The target, a bacterial ABC transporter domain-containing protein or one domain of it: MALNTKRRGNEPLFNMTVKENIMLDDEFTQEEFMKAVKKAKVDKFIGLLDEGYDTVVGERGSKLSDGQRQRVAIARALIRKPKILILDEATSGVDSQTEEEIFDELKEYEMTLIIISHRLSTIRKADKVILLKDGEIRGEGAHEELLKNSPIYREIIESQLVV

The starting design, an 83-residue minibinder: MPRPPQFDVIISEDDYRAIARAIKRIVDRRPDLEGEVPISLVRYNPRRGTYNVRSVPYPRGGDEPDVEALADSFERFVREDEQ

Structure prediction before any mutation:
């Protein structure tokens, strides 16, 4: 059986085409679709796929790399035009170069981007860092400000990042 | 050059209630966001190697029950994602 059991919005990539995985059960104009795929950088790898956007991606997107799967999921989110996008990267296996490329494109989009991350490259670029520990906000400010003024932040950065 | 002033990074793995409170703090500082604010969460599932998406509305100016509802939605999403 090659068909996935569909659930709306909160499912992994289906064994369907790239385009179908982005649009799901909804219809969007070509312009809306292309805006989403360009913002998520899906257009940068789609030419490597034999059938382009009509490529069937395999069970749970098994035919795509981790970074390609991430970009398709981000496109799925962006096509719905959120005002706030949260990327939970705490457990992500995507390399820092791929994350940086997505960050650079998304910073030009009219929405708030929140990244849950431990990567120094992401933290240093943020307008604001919010440190959560033990269920509380323990610090808030730019990376350099927190580094100077927060012993707890310095401890966490040193324990999680090799600098 | 106008860069969106809303790149916030949250350093936490532990508590979607704390994350929901941080989101309220961020939304409250955005007077341009009115009514129901559409939020999308993209999360990596390391057991399946997949990225999953949850989209929810959040009321601007929400109080503690609205923060709890947001946290509950994210926790439910994570539990379902891990099945």
């Amino acid at each position: 059986m090659a068909l996935n059991t569909k659930r709306r919005g909160n499912e992994p990539l289906f064994n369907m085409t790239v385009k179908e995985n982005i649009m799901l059960d909804d219809e969007f104009t070509q312009e809306e679709f292309m805006k989403a795929v360009k913002k998520a950088k899906v257009d940068k790898f789609i030419g490597l796929l034999d059938e382009g956007y009509d490529t069937v991606v395999g069970e749970r997107g098994s035919k795509l790399s981790d970074g390609q799967r991430q970009r398709v999921a981000i496109a799925r989110a962006l096509i719905r035009k959120p005002k706030i996008l949260i990327l939970d990267e705490a457990t992500s296996g995507v390399d820092s170069q791929t994350e940086e490329e997505i960050f650079d494109e998304l910073k030009e989009y009219e929405m708030t981007l929140i990244i849950i991350s431990h990567r120094l490259s992401t933290i240093r670029k943020a307008d604001k860092v919010i440190l959560l520990k033990d269920g509380e906000i323990r610090g808030e400010g730019a990376h350099e400000e927190l580094l100077k003024n927060s012993p707890i932040y310095r401890e966490i950065i040193e324990s999680q990042l090799v600098v | 050059m106008p860069r969106p002033p809303q790149f916030d990074v949250i350093i936490s793995e532990d508590d979607y209630r704390a994350i929901a409170r941080a989101i309220k703090r961020i939304v409250d500082r955005r007077p341009d966001l009115e009514g129901e604010v559409p939020i999308s969460l993209v999360r990596y599932n390391p057991r399946r190697g997949t990225y999953n998406v949850r989209s929810v509305p959040y009321p601007r100016g929400g109080d503690e029950p609205d923060v709890e509802a947001l946290a509950d939605s994210f926790e439910r999403f994570v539990r379902e994602d891990e099945q």

The site consists largely of target strands. Binder strand 1 runs between target segments L113–S117 and D127–L132, strand 2 pairs with target K83–D88, and helix 1 covers nearby hydrophobic side chains. Binder strand 3 meets the target loop around N10 and the helix spanning D66–A77. All structures and binding outcomes here come from computation, not experiment.

Each variant is made from the running best, initially the starting design. Binder P38, in strand 2, touches target K83 and forms backbone hydrogen bonds with K83 and I84. What does P38I do?

Prediction: Modelled binding stays about the same, so the change is not kept. Isoleucine preserves the backbone bonds and shifts its packing to target P82, apparently an even trade.

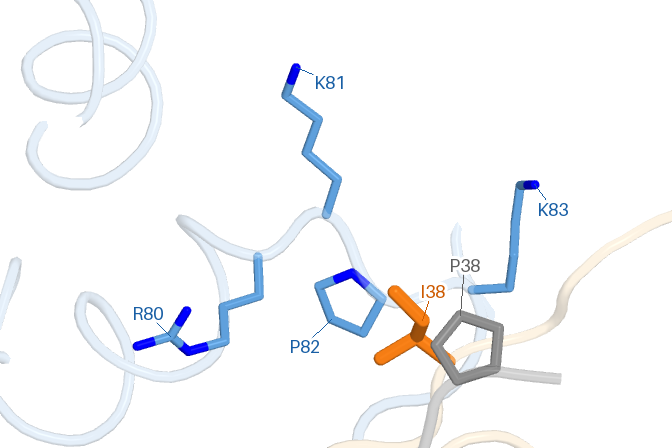
P38I beside target P82 and K83, with the old side chain gray, the new one orange and target residues blue. Here and below, any dashes link polar atoms that lie close in one sampled model; the description keeps to bonds found in a majority of the models.

Binder S55, in strand 3, has no lasting contact with the target. How does S55A fare?

Prediction: The predicted effect is neutral, and serine stays. Alanine makes no lasting contact either, suggesting that the hydroxyl contributes little.

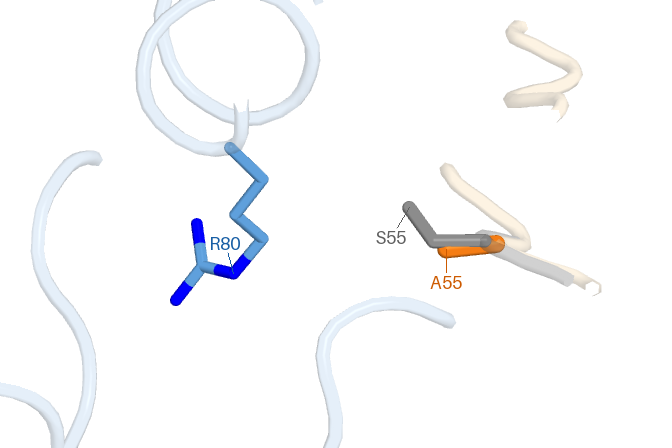
S55A, shown with target R80.

In helix 1, binder Y16 hydrogen-bonds to target D88. What follows from Y16F?

Prediction: The variant is about as likely to bind, by the model, and is set aside. Phenylalanine lacks the hydroxyl and loses the bond, which seems dispensable.

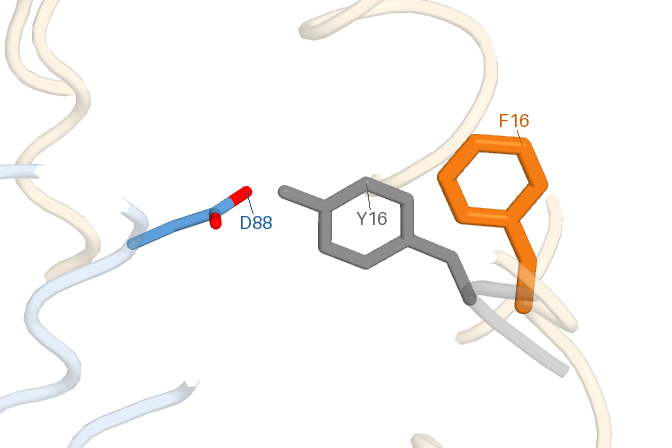
Y16F, shown with target D88.

Binder E80, in helix 2, hydrogen-bonds to target N10. How does E80M compare with the running best?

Prediction: It is predicted to bind about equally well, and glutamate remains. Methionine finds no stable partner, so this polar contact probably carries little weight.

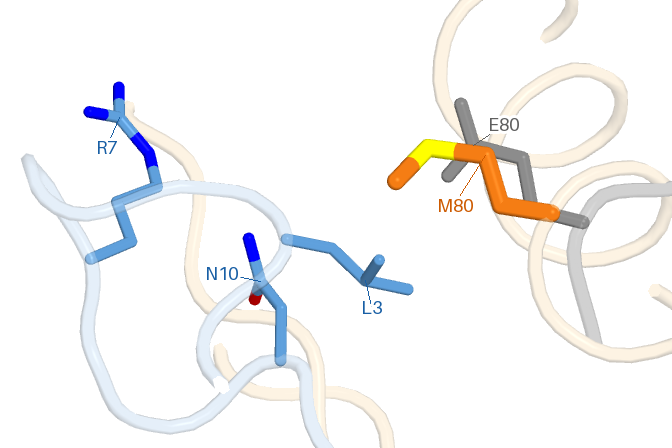
E80M with target L3, R7 and N10.

Binder Y51, in strand 3, lies against target R69, Q70 and A73 and hydrogen-bonds to S92. What is the effect of Y51I?

Prediction: Expected binding hardly moves, and tyrosine stays. Isoleucine keeps the helix contacts and reaches target L13, but loses the S92 bond. Elsewhere, binder Y44 gains a hydrogen bond to target D66, while binder V53 loses its backbone pairing with target N10. Gains and losses may cancel.

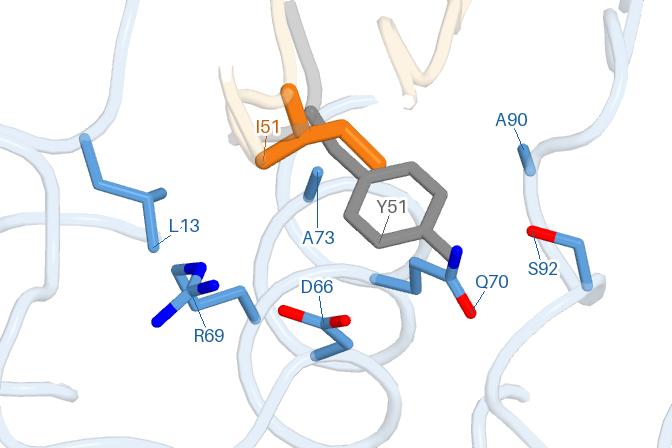
Y51I with target L13, R69, Q70, A73 and S92.

In strand 2, binder V42 touches target L87 and pairs through its backbone with I86 and D88. What happens with V42H?

Prediction: The variant is predicted to bind worse and is dropped. Histidine retains these contacts and adds target L85, but binder P38 loses its pairing with target K83 and I84. The larger, polar ring probably fits poorly among hydrophobic neighbors and displaces the start of the strand.

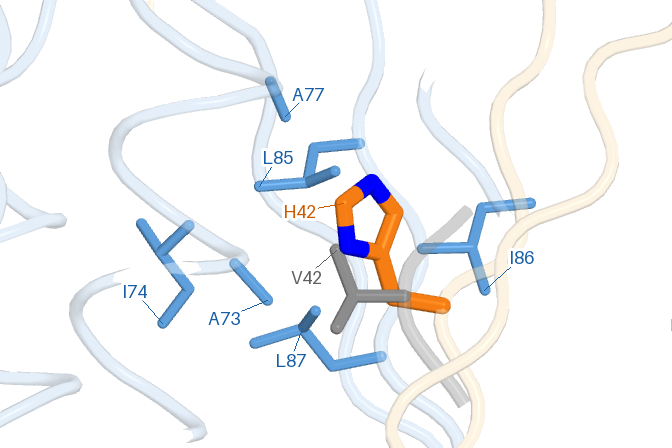
V42H with target A73, L85, I86 and L87.

Binder R48 sits in a loop near target R60, another positive residue. What does R48Q do?

Prediction: There is no clear predicted effect, so arginine remains. Glutamine rests against target R60 without the like charge. The repulsion may have been mild, since long loop side chains can move apart.

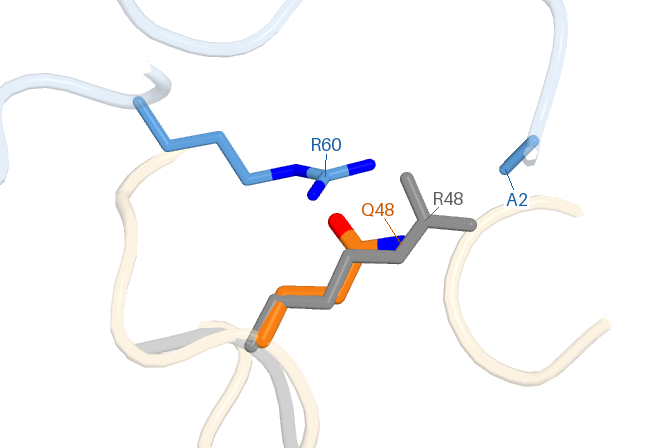
R48Q with target A2 and R60.

Binder E80 still hydrogen-bonds to target N10 from helix 2. How does the charge reversal E80K fare?

Prediction: The model finds binding about equally likely, and the change is not adopted. Like methionine, lysine makes no lasting contact, suggesting that the interface is fairly indifferent to charge here.

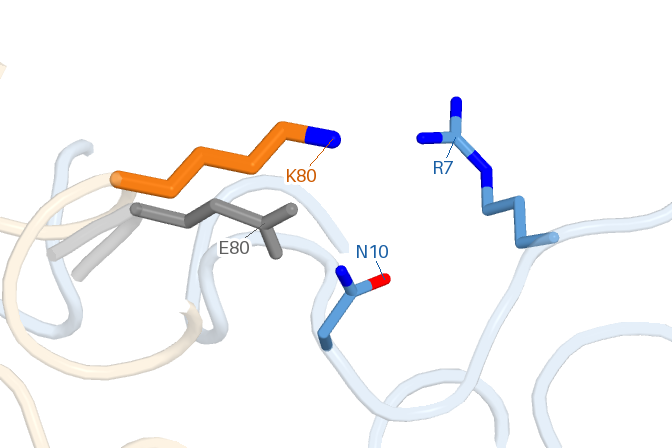
E80K with target R7 and N10.

Binder I39, in strand 2, rests against target I84 and I86. What comes of I39V?

Prediction: The predicted effect is neutral, and isoleucine stays. Valine touches the same residues, and small additions appear nearby, including binder I23 against target I114. A shorter side chain with the same branching seems sufficient.

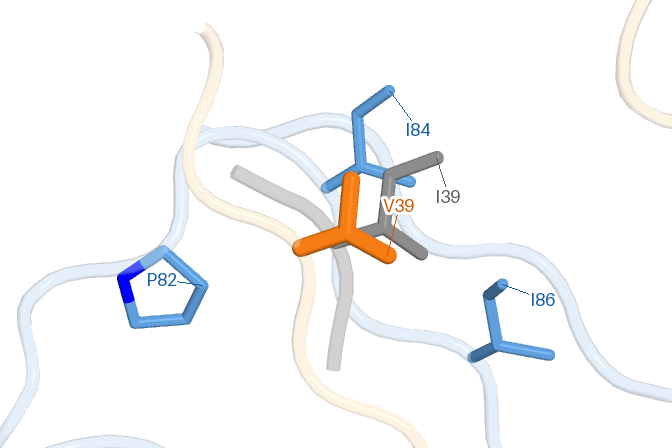
I39V with target P82, I84 and I86.

In strand 1, binder I11 nestles among target I123, V129 and L131, with backbone bonds to I130 and L132. How does I11T compare?

Prediction: It is predicted to bind about as well and is not kept. Threonine still touches target L131 and hydrogen-bonds to I130 and L132, but gives up I123 and V129. New backbone pairing between binder S12 and target S117 may help compensate.

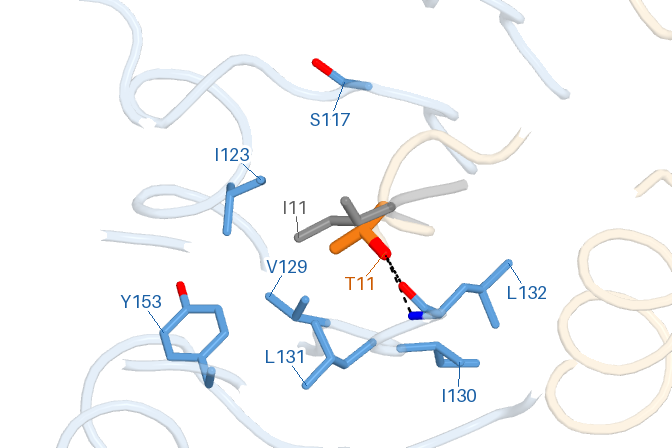
I11T with target S117, I123 and V129–L132.

Binder Y44, in strand 2, touches target S92 and makes a backbone hydrogen bond to T91. What happens with Y44R?

Prediction: The variant is predicted to bind better and becomes the running best. Arginine loses the bond to target T91, keeps contact with S92 and forms a salt bridge with D66. Binder Y51 also gains a hydrogen bond to target D66. Pairing a long, positive side chain with this acid is the likely benefit.

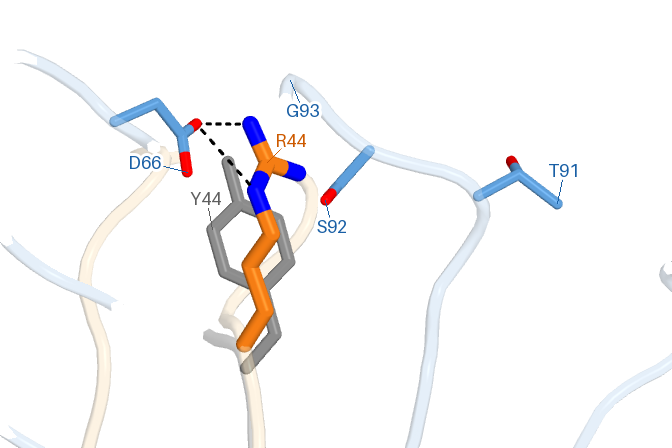
Y44R with target D66, T91 and S92.

Binder S40, in strand 2, contacts target P82 and pairs through its backbone with I84 and I86. With Y44R in place, what does S40G do?

Prediction: The predicted effect is negative, so serine stays. Glycine retains the backbone bonds but loses the contact with target P82. Its flexibility may also make the strand costlier to hold in shape.

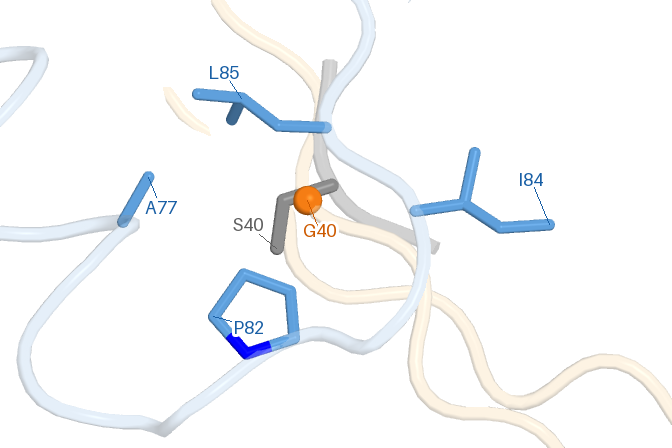
S40G with target A77, P82, I84 and L85.

In strand 1, binder D8 forms backbone bonds with target L113 and I115 and, in the running best, touches K128. What follows from D8L?

Prediction: This variant is more likely to bind, by the model, and the running best is now Y44R+D8L. Leucine has the same partners, so the contacts do not explain the gain. It may help by favoring a strand more than aspartate does, or by sparing the cost of partly burying a charge.

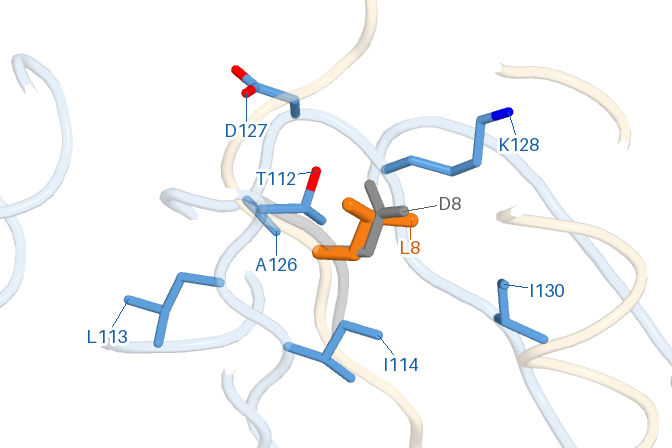
D8L with target L113, I114, D127, K128 and I130.

Binder I39 still lies against target I84 and I86 from strand 2. How does I39M fare?

Prediction: Binding becomes less likely, by the model, and the change is discarded. Methionine touches the same residues, while binder I23 shifts from target I86 to I114 and binder N52 loses a hydrogen bond to target E11. Since valine is tolerated in the earlier design, this position may prefer branching next to the backbone over a long, flexible chain.

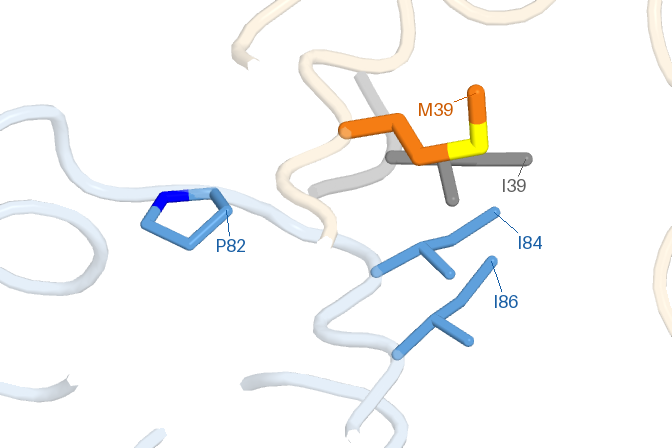
I39M with target P82, I84 and I86.

Binder Q6, in the loop before strand 1, hydrogen-bonds through its backbone to target L113 and D127. What is the effect of Q6E?

Prediction: Modelled binding is essentially unchanged, and glutamine remains. Glutamate keeps the pairing with target L113 but loses the bond to D127, perhaps through repulsion between the acids, at little apparent cost.

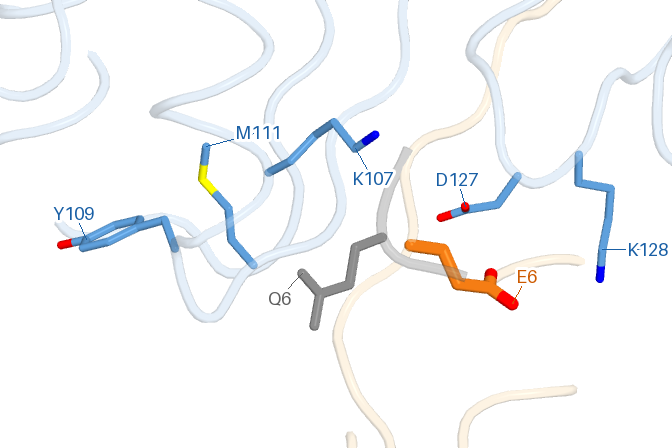
Q6E with target K107, D127 and K128.

In the running best, binder P38 in strand 2 touches target P82 and K83 and makes backbone bonds with K83 and I84. What does P38V do?

Prediction: The variant is predicted to bind worse, so proline stays. Valine keeps the backbone bonds and the contact with target P82, but no longer rests against K83. Isoleucine also loses that packing, without penalty, in the starting design, so this loss alone does not explain the result. Side-chain size or the intervening changes may matter.

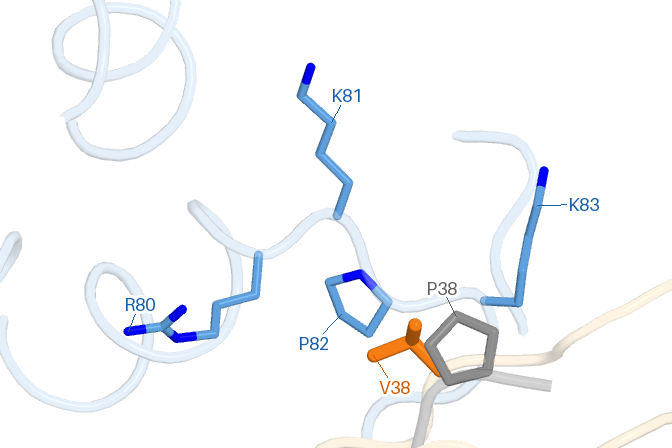
P38V with target R80, K81, P82 and K83.

The overall best, Y44R+D8L, is predicted to bind far better than the starting design: MPRPPQFLVIISEDDYRAIARAIKRIVDRRPDLEGEVPISLVRRNPRRGTYNVRSVPYPRGGDEPDVEALADSFERFVREDEQ

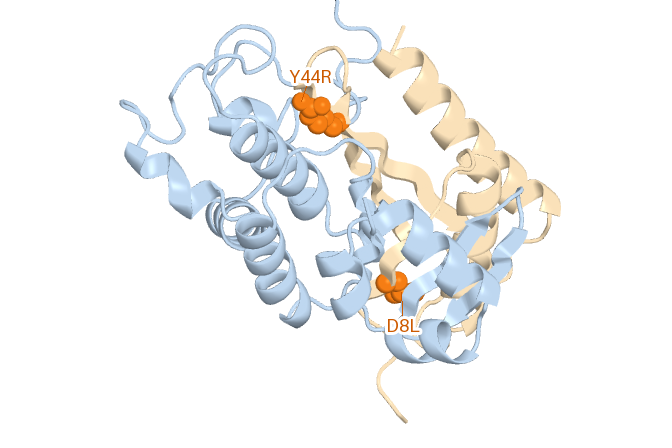
The final complex, with the target pale blue, the binder pale orange and the changed side chains L8 and R44 as orange spheres.

The predictions favor a binder that completes the target's sheet. Binder positions 6–11 and 38–42 supply the backbone pairing, while hydrophobic F7, V9, I10, I19, I23, I26, I39 and L41 cover the target's nonpolar surfaces. Binder Y51 and V53 extend the interface onto the helix around target A73.

Within that frame, the model prefers leucine to aspartate at binder position 8, and arginine at 44 to meet target D66. It favors keeping proline at binder position 38, isoleucine or valine at 39, serine at 40 and a compact hydrophobic valine at 42. The changes to avoid, by prediction, all lie in that stretch of strand 2: valine at 38, methionine at 39, glycine at 40 and histidine at 42. Binder positions 6, 11, 16, 48, 51, 55 and 80 accept the changes tried with little predicted effect.